# Side-chain replacements in a nanobody designed against a plant beta-galactosidase

Target sequence: MNTVAPELHLQCDEGHVISKITFASYGTPSGCCQNFSVGNCHASTTLDLVTEACVGKTKCSISVTNDVFGDPCRKVVKDLAVEAECSPPLATKEPLGDM

Starting nanobody (VHH) sequence: QVQLQESGGGSVQPGGSLTLSCAASGYTAILFLMGWFRQAPGKENEGVAAIATFNGETTYADSVKGRFTISRDNAKDTVYLRMNSLKPEDTAIYYCASARSVYFDRSEFDYWGQGTQVTVSS

Predicted starting complex, target first:
Amino acid sequence: MNTVAPELHLQCDEGHVISKITFASYGTPSGCCQNFSVGNCHASTTLDLVTEACVGKTKCSISVTNDVFGDPCRKVVKDLAVEAECSPPLATKEPLGDM
Amino acid sequence: QVQLQESGGGSVQPGGSLTLSCAASGYTAILFLMGWFRQAPGKENEGVAAIATFNGETTYADSVKGRFTISRDNAKDTVYLRMNSLKPEDTAIYYCASARSVYFDRSEFDYWGQGTQVTVSS
């Protein structure tokens, strides 16, 4: 059976970069959209690897495979969940009195 | 996993100059913003200057614009803060900090040095 290697794609609008990875888990993450959580299976290096690959770029692609992240749990189907923010470089979140 | 070491602090008269350095070691590939914060006695910690490691862009607090310059040696994972025209109000502990994001907000900085004292007095 032929399968395409699964890839996760992140993209920001022109003039913006991927500014921060706010969640990343390779394994059995659950949830969606600002409500992600790690499950019982989680590669501990996921956040660092995704951050290194993506922050500062307008777009990035990451293969969703054990080759990239290692195998955190044998005989478990793995997925990758990533949540990221986009901004112009050197933005601040609070200069406008956000409180 | 990442360590930051400041140097270059000291005492100087008003109008003087100092240059601070901060050397990063460890897993520095995930550091996308490096910068300086300062804490004066009885005052809130405030951002001073930052530089984006991926493109070299800089930002400064209004209180130091035109007097302070941040720069980075990419080959050494080291940032510098050249401080000119120092005023007594610049007296503080200066902390090097680095972030896995590109936001210049204190809460976004993950790694911090131990601090170096800068004293500006006659």

The target is a beta-galactosidase from a flowering plant (Mesangiospermae), possibly a single domain of it. The site includes a helix bearing the acidic Asp48 and Glu52 alongside Thr45, Leu49 and Thr51, followed by a loop with Val55 and Gly56. Strands contribute Ser19, Lys20 and Glu85, and a further loop supplies Pro89, Leu90 and Ala91.

In the 122-residue starting binder, CDR1 lies against the helix, CDR2 meets Gly56, Pro89 and Leu90, and CDR3 extends from Asp48 across the strands to the stretch around Lys93. Residues are numbered sequentially along each chain, not by an antibody scheme.

All structures and binding effects described here are computed, not measured. Each design is made from, and compared with, the baseline, meaning the best design up to that point.

## 1. R100G

Binder Arg100, in CDR3, forms a salt bridge with target Asp48 and is replaced by glycine. Predicted binding is reduced. The model cannot place this variant reliably, probably because glycine removes the charge pairing and also loosens the loop.

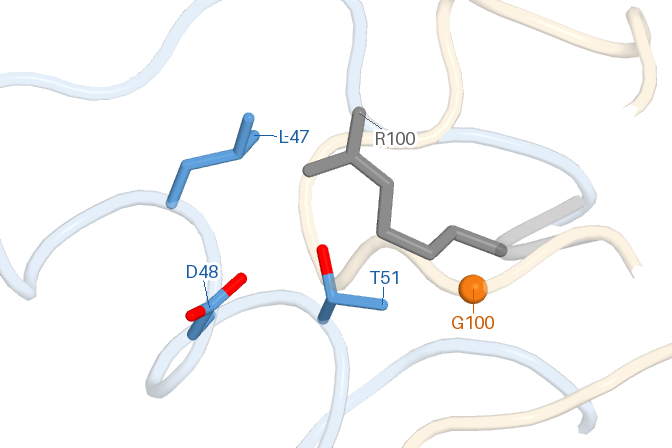
R100G laid onto the baseline pose, with the old side chain in gray, the new residue in orange and target Leu47, Asp48 and Thr51 in blue. The close-ups each come from a single predicted structure, whose polar contacts are dashed; the text follows the consensus of the predictions, so the two can differ.

## 2. T58Y

Thr58 in the binder's CDR2 only grazes target Leu90, and here it becomes tyrosine. The design is less likely to bind, by the model, and its position on the target is uncertain. The ring may be hard to accommodate, but so marginal an original contact does not explain the loss.

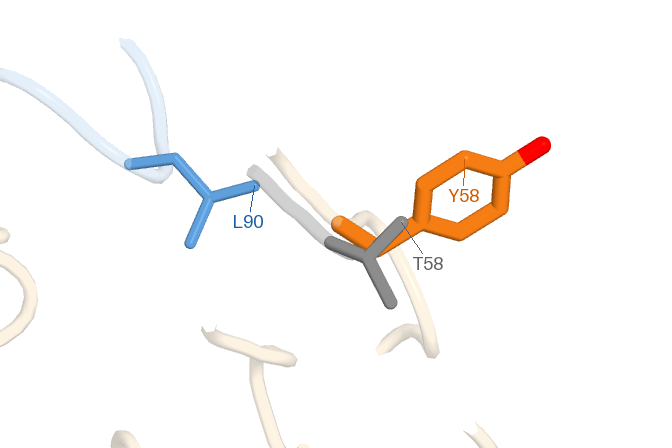
T58Y beside target Leu90.

## 3. R100L/Y103H

Two CDR3 residues change together. Leucine replaces Arg100, the partner of target Asp48. Histidine replaces Tyr103, which hydrogen-bonds to target Ser19 and Glu85 and also rests against Lys20, Ser87, Ala91 and Lys93. Predicted affinity falls sharply, and no dependable complex emerges. Leucine cannot form a salt bridge and histidine has a shorter reach than tyrosine, so either or both may be responsible.

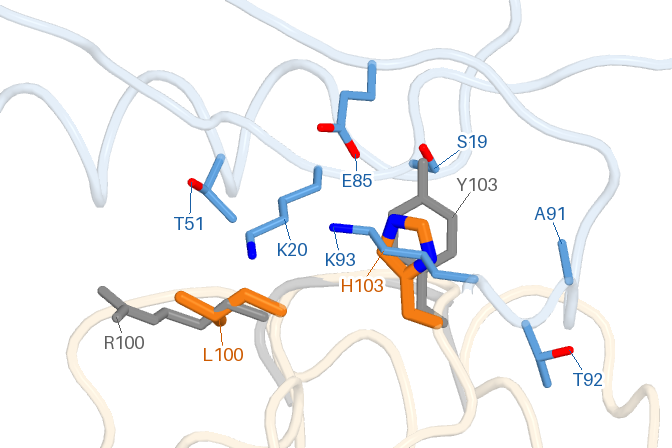
R100L/Y103H laid onto the baseline pose, with target residues including Ser19, Lys20, Thr51 and Glu85.

## 4. Y103W/D105K

Tryptophan replaces binder Tyr103 at target Ser19 and Glu85. Lysine replaces CDR3 Asp105, which touches target Thr92 and Lys93 and hydrogen-bonds to the backbone of Lys93 and Glu94. Predicted binding is greatly reduced, with no well-defined arrangement. Tryptophan lacks the tyrosine hydroxyl, and lysine may be repelled by target Lys93, but the two effects cannot be separated.

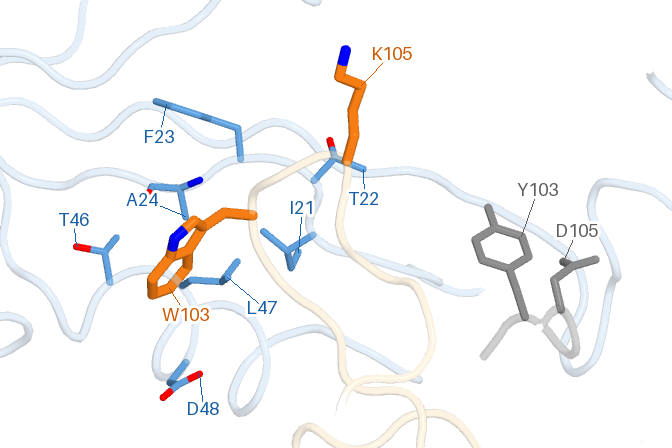
Y103W/D105K superimposed on the baseline pose, with target residues including Ile21, Phe23, Leu47 and Asp48.

## 5. Y103I

Binder Tyr103, the hydrogen-bonding partner of target Ser19 and Glu85, now changes alone, to isoleucine. Predicted affinity falls, and the model is unsure where the binder sits. A short, branched hydrocarbon offers no side-chain hydrogen bonds and presumably covers less of this surface than the flat ring.

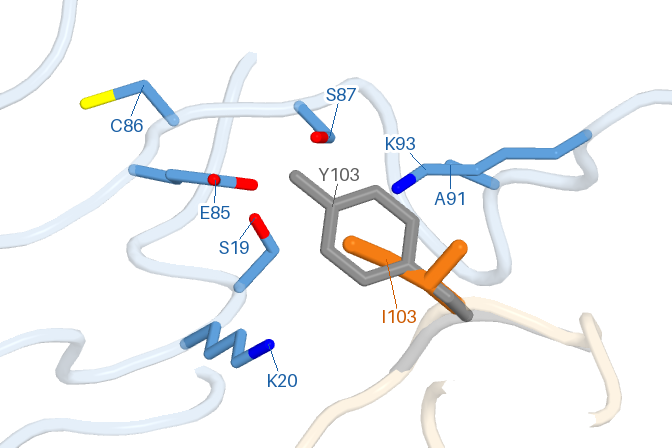
Y103I among target residues including Ser19, Lys20, Glu85 and Ala91.

## 6. Y27E

Tyr27 in the binder's CDR1 lies against target Asp48 and Glu52 and hydrogen-bonds to the latter. With glutamate in its place, the model finds binding less likely and gives no trustworthy placement. Repulsion is the probable cause, since a carboxylate replaces a ring facing two acidic residues. The starting design is still the baseline.

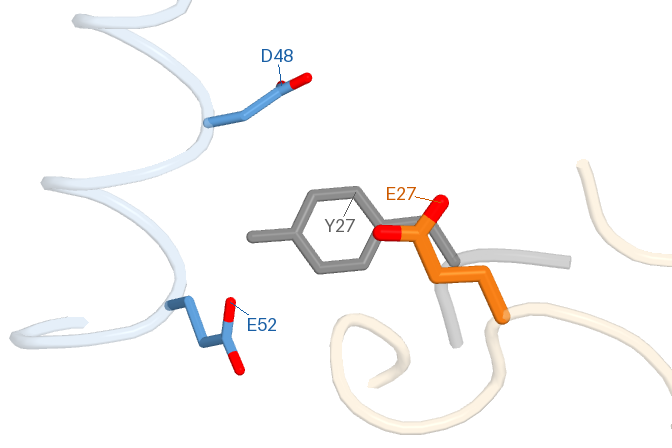
Y27E opposite target Asp48 and Glu52.

## 7. R100K

Lysine replaces binder Arg100, which pairs with target Asp48. Predicted binding is improved, and R100K is carried forward. Lys100 keeps the salt bridge, while binder Phe32 gains a contact with target Glu52. Together with the glycine result, this suggests that a positive charge is useful here. Lysine's smaller charged group may let neighboring residues settle more closely on the helix.

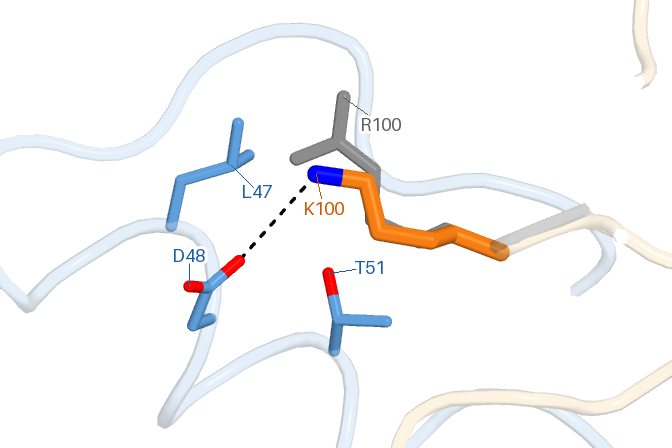
R100K near target Leu47, Asp48 and Thr51.

## 8. F32Y

Binder Phe32, in CDR1, contacts target Thr51, Glu52 and Val55, and changing it to tyrosine adds a single hydroxyl. Predicted affinity falls steeply. The complex is no longer modelled with any certainty. The ring may occupy a tight, partly nonpolar space with neither room nor a suitable partner for the hydroxyl.

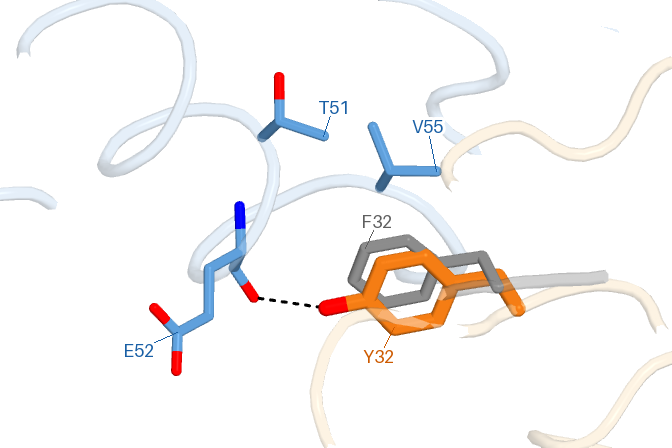
F32Y with target Thr51, Glu52 and Val55.

## 9. A52L

Ala52 in the binder's CDR2 touches target Leu90 and is enlarged to leucine. By the model, this design is more likely to bind, so A52L joins R100K in the baseline. Leu52 reaches target Pro89 as well as Leu90. Both are nonpolar, and the gain plausibly comes from burying more of this hydrophobic patch than a methyl group can.

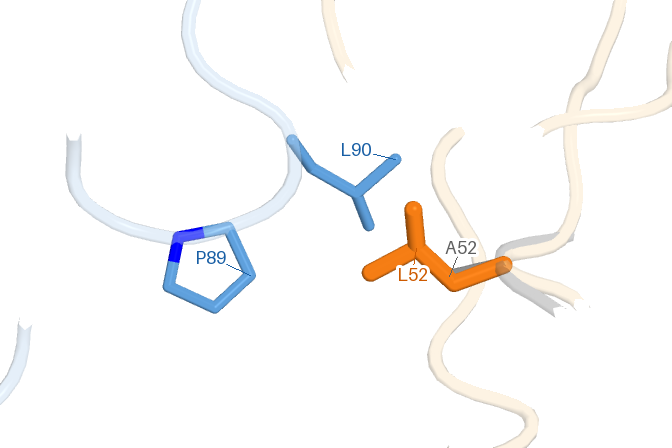
A52L next to target Pro89 and Leu90.

## 10. F54N

Binder Phe54, also in CDR2, rests on target Gly56 and is exchanged for asparagine. The result is a large reduction in predicted binding. Asn54 makes only glancing contact with Gly56, although binder Tyr103 gains packing against target Glu85. Glycine leaves the backbone accessible to a flat ring, and a small polar amide probably cannot cover it as well.

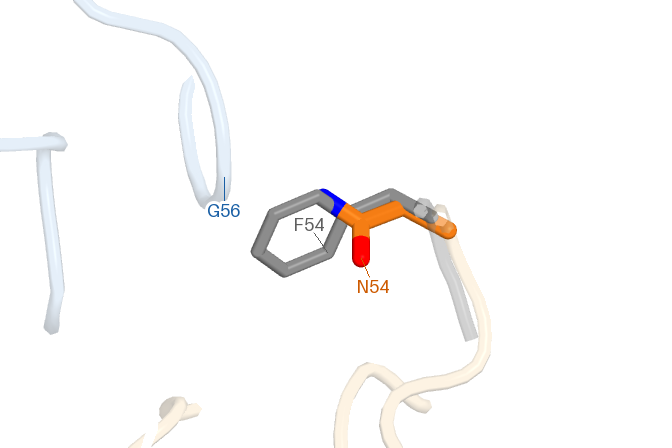
F54N beside target Gly56.

## 11. I30L

Ile30 in the binder's CDR1 sits against target Asp48, Thr51 and Glu52 and is changed to its isomer, leucine. Predicted affinity falls. Leu30 touches the same residues, and binder Tyr103 gains packing with target Glu85. However, binder Tyr27 loses its packing against Asp48 and Glu52, and binder Ala29 loses contact with Glu52. Moving the side-chain branch seems to disturb how the rest of CDR1 meets the helix.

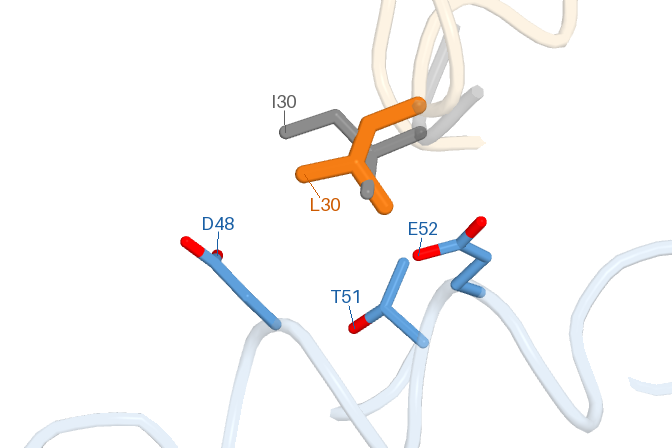
I30L with target Asp48, Thr51 and Glu52.

## 12. S101Y

Tyrosine replaces binder Ser101, a small CDR3 residue in contact with target Lys20. The model rates the design much less likely to bind and cannot settle on an orientation for it. Position 101 lies between the salt-bridging Lys100 and Val102, whose backbone bonds to the target, so a bulky ring may push both out of place.

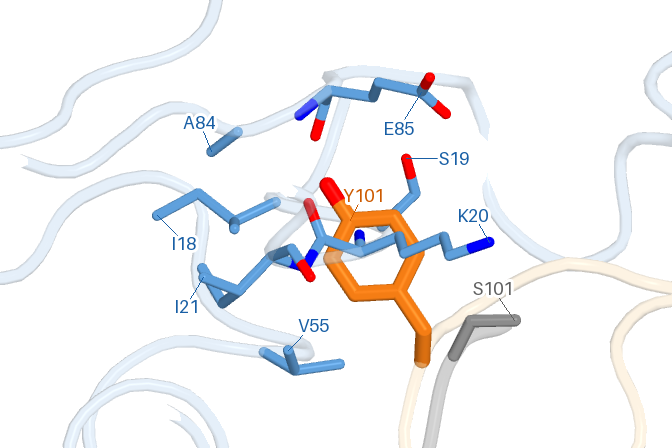
S101Y laid onto the baseline pose, with target residues including Ser19, Lys20, Ile21 and Val55.

## 13. Y103G

In the current baseline, binder Tyr103 hydrogen-bonds to target Ser19 and Glu85 and also contacts Lys20, Ser87, Ala91, Thr92 and Lys93. When it becomes glycine, predicted binding is strongly reduced and the bound geometry is uncertain. As with isoleucine, loss of the ring and hydroxyl is the likely cause, and glycine may add unhelpful flexibility.

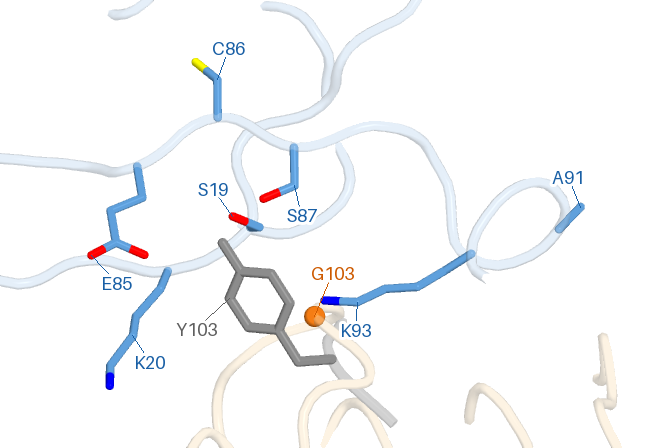
Y103G among target residues including Ser19, Lys20, Glu85 and Lys93.

## 14. Y27W/F32I

Tryptophan replaces binder Tyr27, which contacts target Asp48 and Glu52, and isoleucine replaces binder Phe32, which contacts Thr51, Glu52 and Val55. Predicted affinity rises substantially, and both replacements enter the baseline.

Trp27 lies along target Thr45, Asp48 and Leu49 and retains a hydrogen bond to Glu52. Ile32 keeps the Thr51 and Val55 contacts. Elsewhere, binder Ile30 loses contact with Glu52, and binder Asp105 loses its hydrogen bond to the Lys93 backbone. Wider coverage of the helix or an easier fit at position 32 could explain the gain, and this design alone cannot distinguish them.

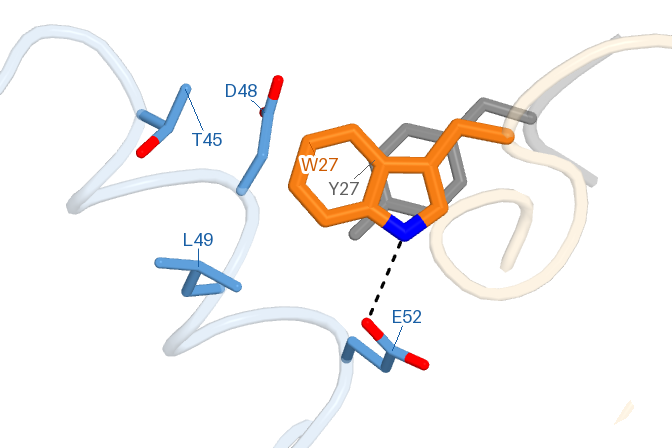
The Y27W replacement with target Thr45, Asp48, Leu49 and Glu52.

## 15. L52W

Binder Leu52, which covers target Pro89 and Leu90, is enlarged to tryptophan. Binding becomes far less likely, by the model. The binder shifts on the target, and Trp52 finds no consistent contact. The series of alanine, leucine and tryptophan suggests a limited space that leucine fills and the indole ring exceeds.

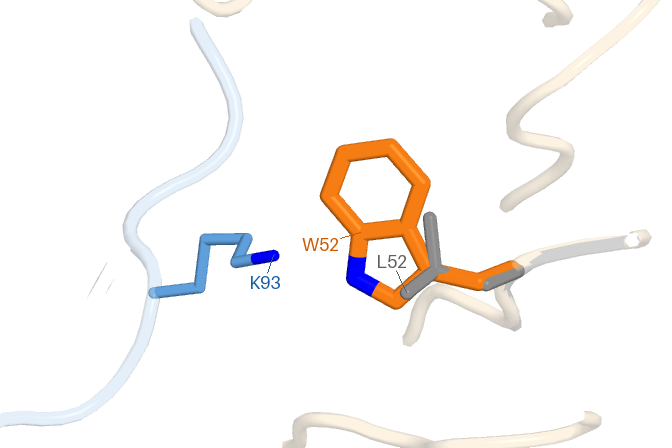
L52W with the previous binder laid onto the new pose, showing target Lys93.

## 16. W27Y

Binder Trp27, which contacts target Thr45, Asp48, Leu49 and Glu52, reverts to tyrosine while Ile32 stays. Predicted binding is essentially unchanged, and the baseline keeps tryptophan. Tyr27 again lies against Asp48 and Glu52, with a hydrogen bond to Glu52. Since either ring serves, F32I probably accounts for most of the gain in design 14. A compact aliphatic residue appears to fit Thr51 and Val55 better than phenylalanine or the still larger tyrosine.

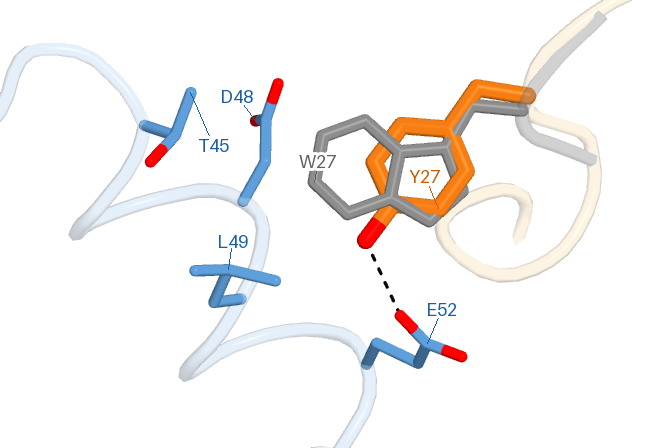
W27Y with target Thr45, Asp48, Leu49 and Glu52.

## 17. S101N

Asparagine replaces binder Ser101 next to target Lys20. Predicted affinity stays about level, and the replacement is not retained. Asn101 still touches Lys20, while binder Glu108 loses its packing against that residue. The position seems to tolerate a modest increase in size, though not the bulk of tyrosine.

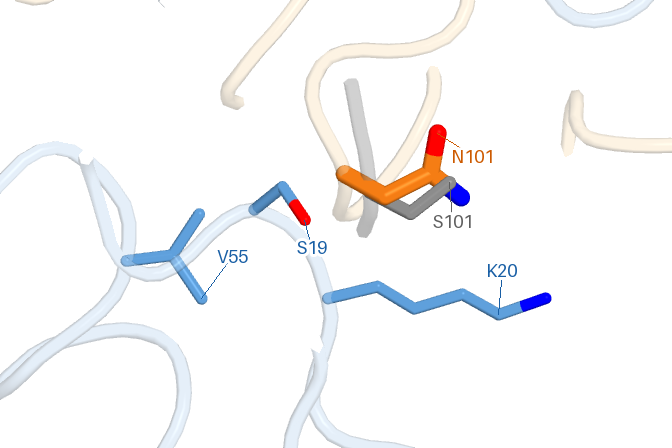
S101N near target Ser19, Lys20 and Val55.

## 18. I30R

Binder Ile30, now in contact with target Asp48 alone, becomes arginine. Predicted affinity falls markedly. Arg30 keeps that contact and adds a salt bridge to Asp48, so the contacts do not explain the result. Arginine may compete with binder Lys100 for the same carboxylate or, as the leucine variant also suggests, the shape of isoleucine may support CDR1.

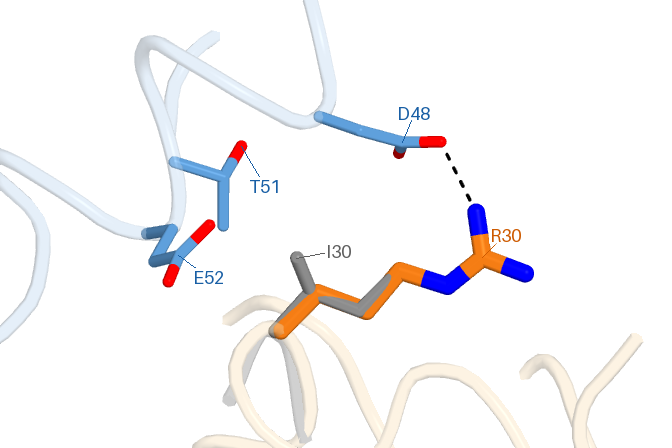
I30R with target Asp48, Thr51 and Glu52.

## 19. T59E/S101N

Glutamate replaces the binder's CDR2 Thr59, which touches target Leu90, and asparagine again replaces Ser101 beside target Lys20. The design is about as likely to bind as the baseline, by the model, and neither replacement is kept. Both new residues preserve those contacts, and binder Glu108 again loses its packing against Lys20. Because S101N alone makes little difference, T59E also appears roughly neutral.

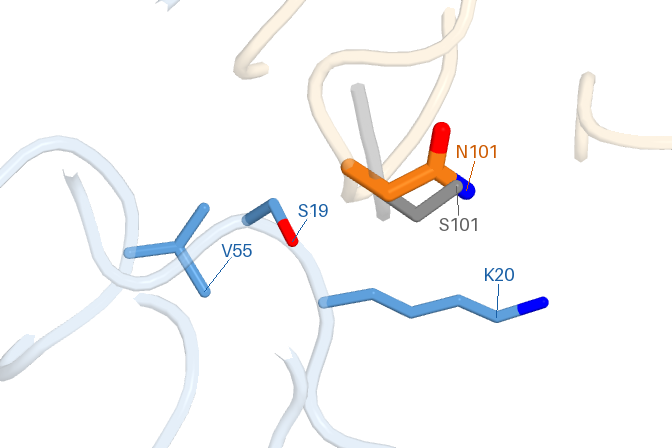
The S101N replacement of this design, with target Ser19, Lys20 and Val55.

## The best design

The best design overall is design 14, which carries Y27W/F32I/A52L/R100K. Its predicted binding is greatly improved over the start, and its interface is modelled with confidence.

Final sequence: QVQLQESGGGSVQPGGSLTLSCAASGWTAILILMGWFRQAPGKENEGVAAILTFNGETTYADSVKGRFTISRDNAKDTVYLRMNSLKPEDTAIYYCASAKSVYFDRSEFDYWGQGTQVTVSS

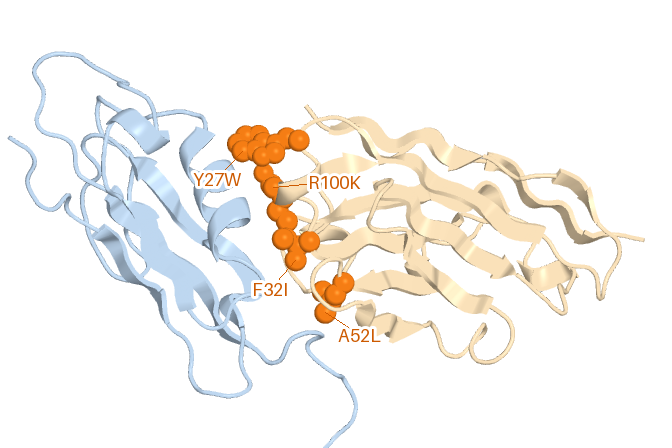
The whole final complex, with the target in pale blue, the binder in pale orange and side chains that differ from the start as orange spheres.

## What the predictions favor

Along the target's helix, the predictions favor an aromatic hydrogen-bond donor at binder position 27, where tyrosine and tryptophan both reach target Glu52. Isoleucine is the best residue tried at position 30, against target Asp48, and at position 32, against Thr51 and Val55. Binder position 100 favors a positive charge paired with Asp48, with lysine ahead of arginine.

At the target's loops, the preference is for nonpolar side chains of matching size. A medium aliphatic residue at binder position 52 covers target Pro89 and Leu90, and phenylalanine at position 54 covers Gly56.

On the strands, binder Tyr103 supplies both a ring and hydrogen bonds to target Ser19 and Glu85, and every design that replaces it has reduced predicted binding. Position 101 accepts a small polar residue. Binder Val102 bonds to the Ser19 backbone and Glu108 pairs with target Lys20, although neither is tested by replacement.

The predictions argue against an acidic residue at binder position 27, leucine or arginine at 30, tyrosine at 32 or 101, tryptophan at 52, asparagine at 54 and glycine at 100. Overall, they favor keeping the main polar pairings while fitting hydrophobic side chains to the available space, since extra bulk or an additional salt bridge does not by itself improve predicted binding.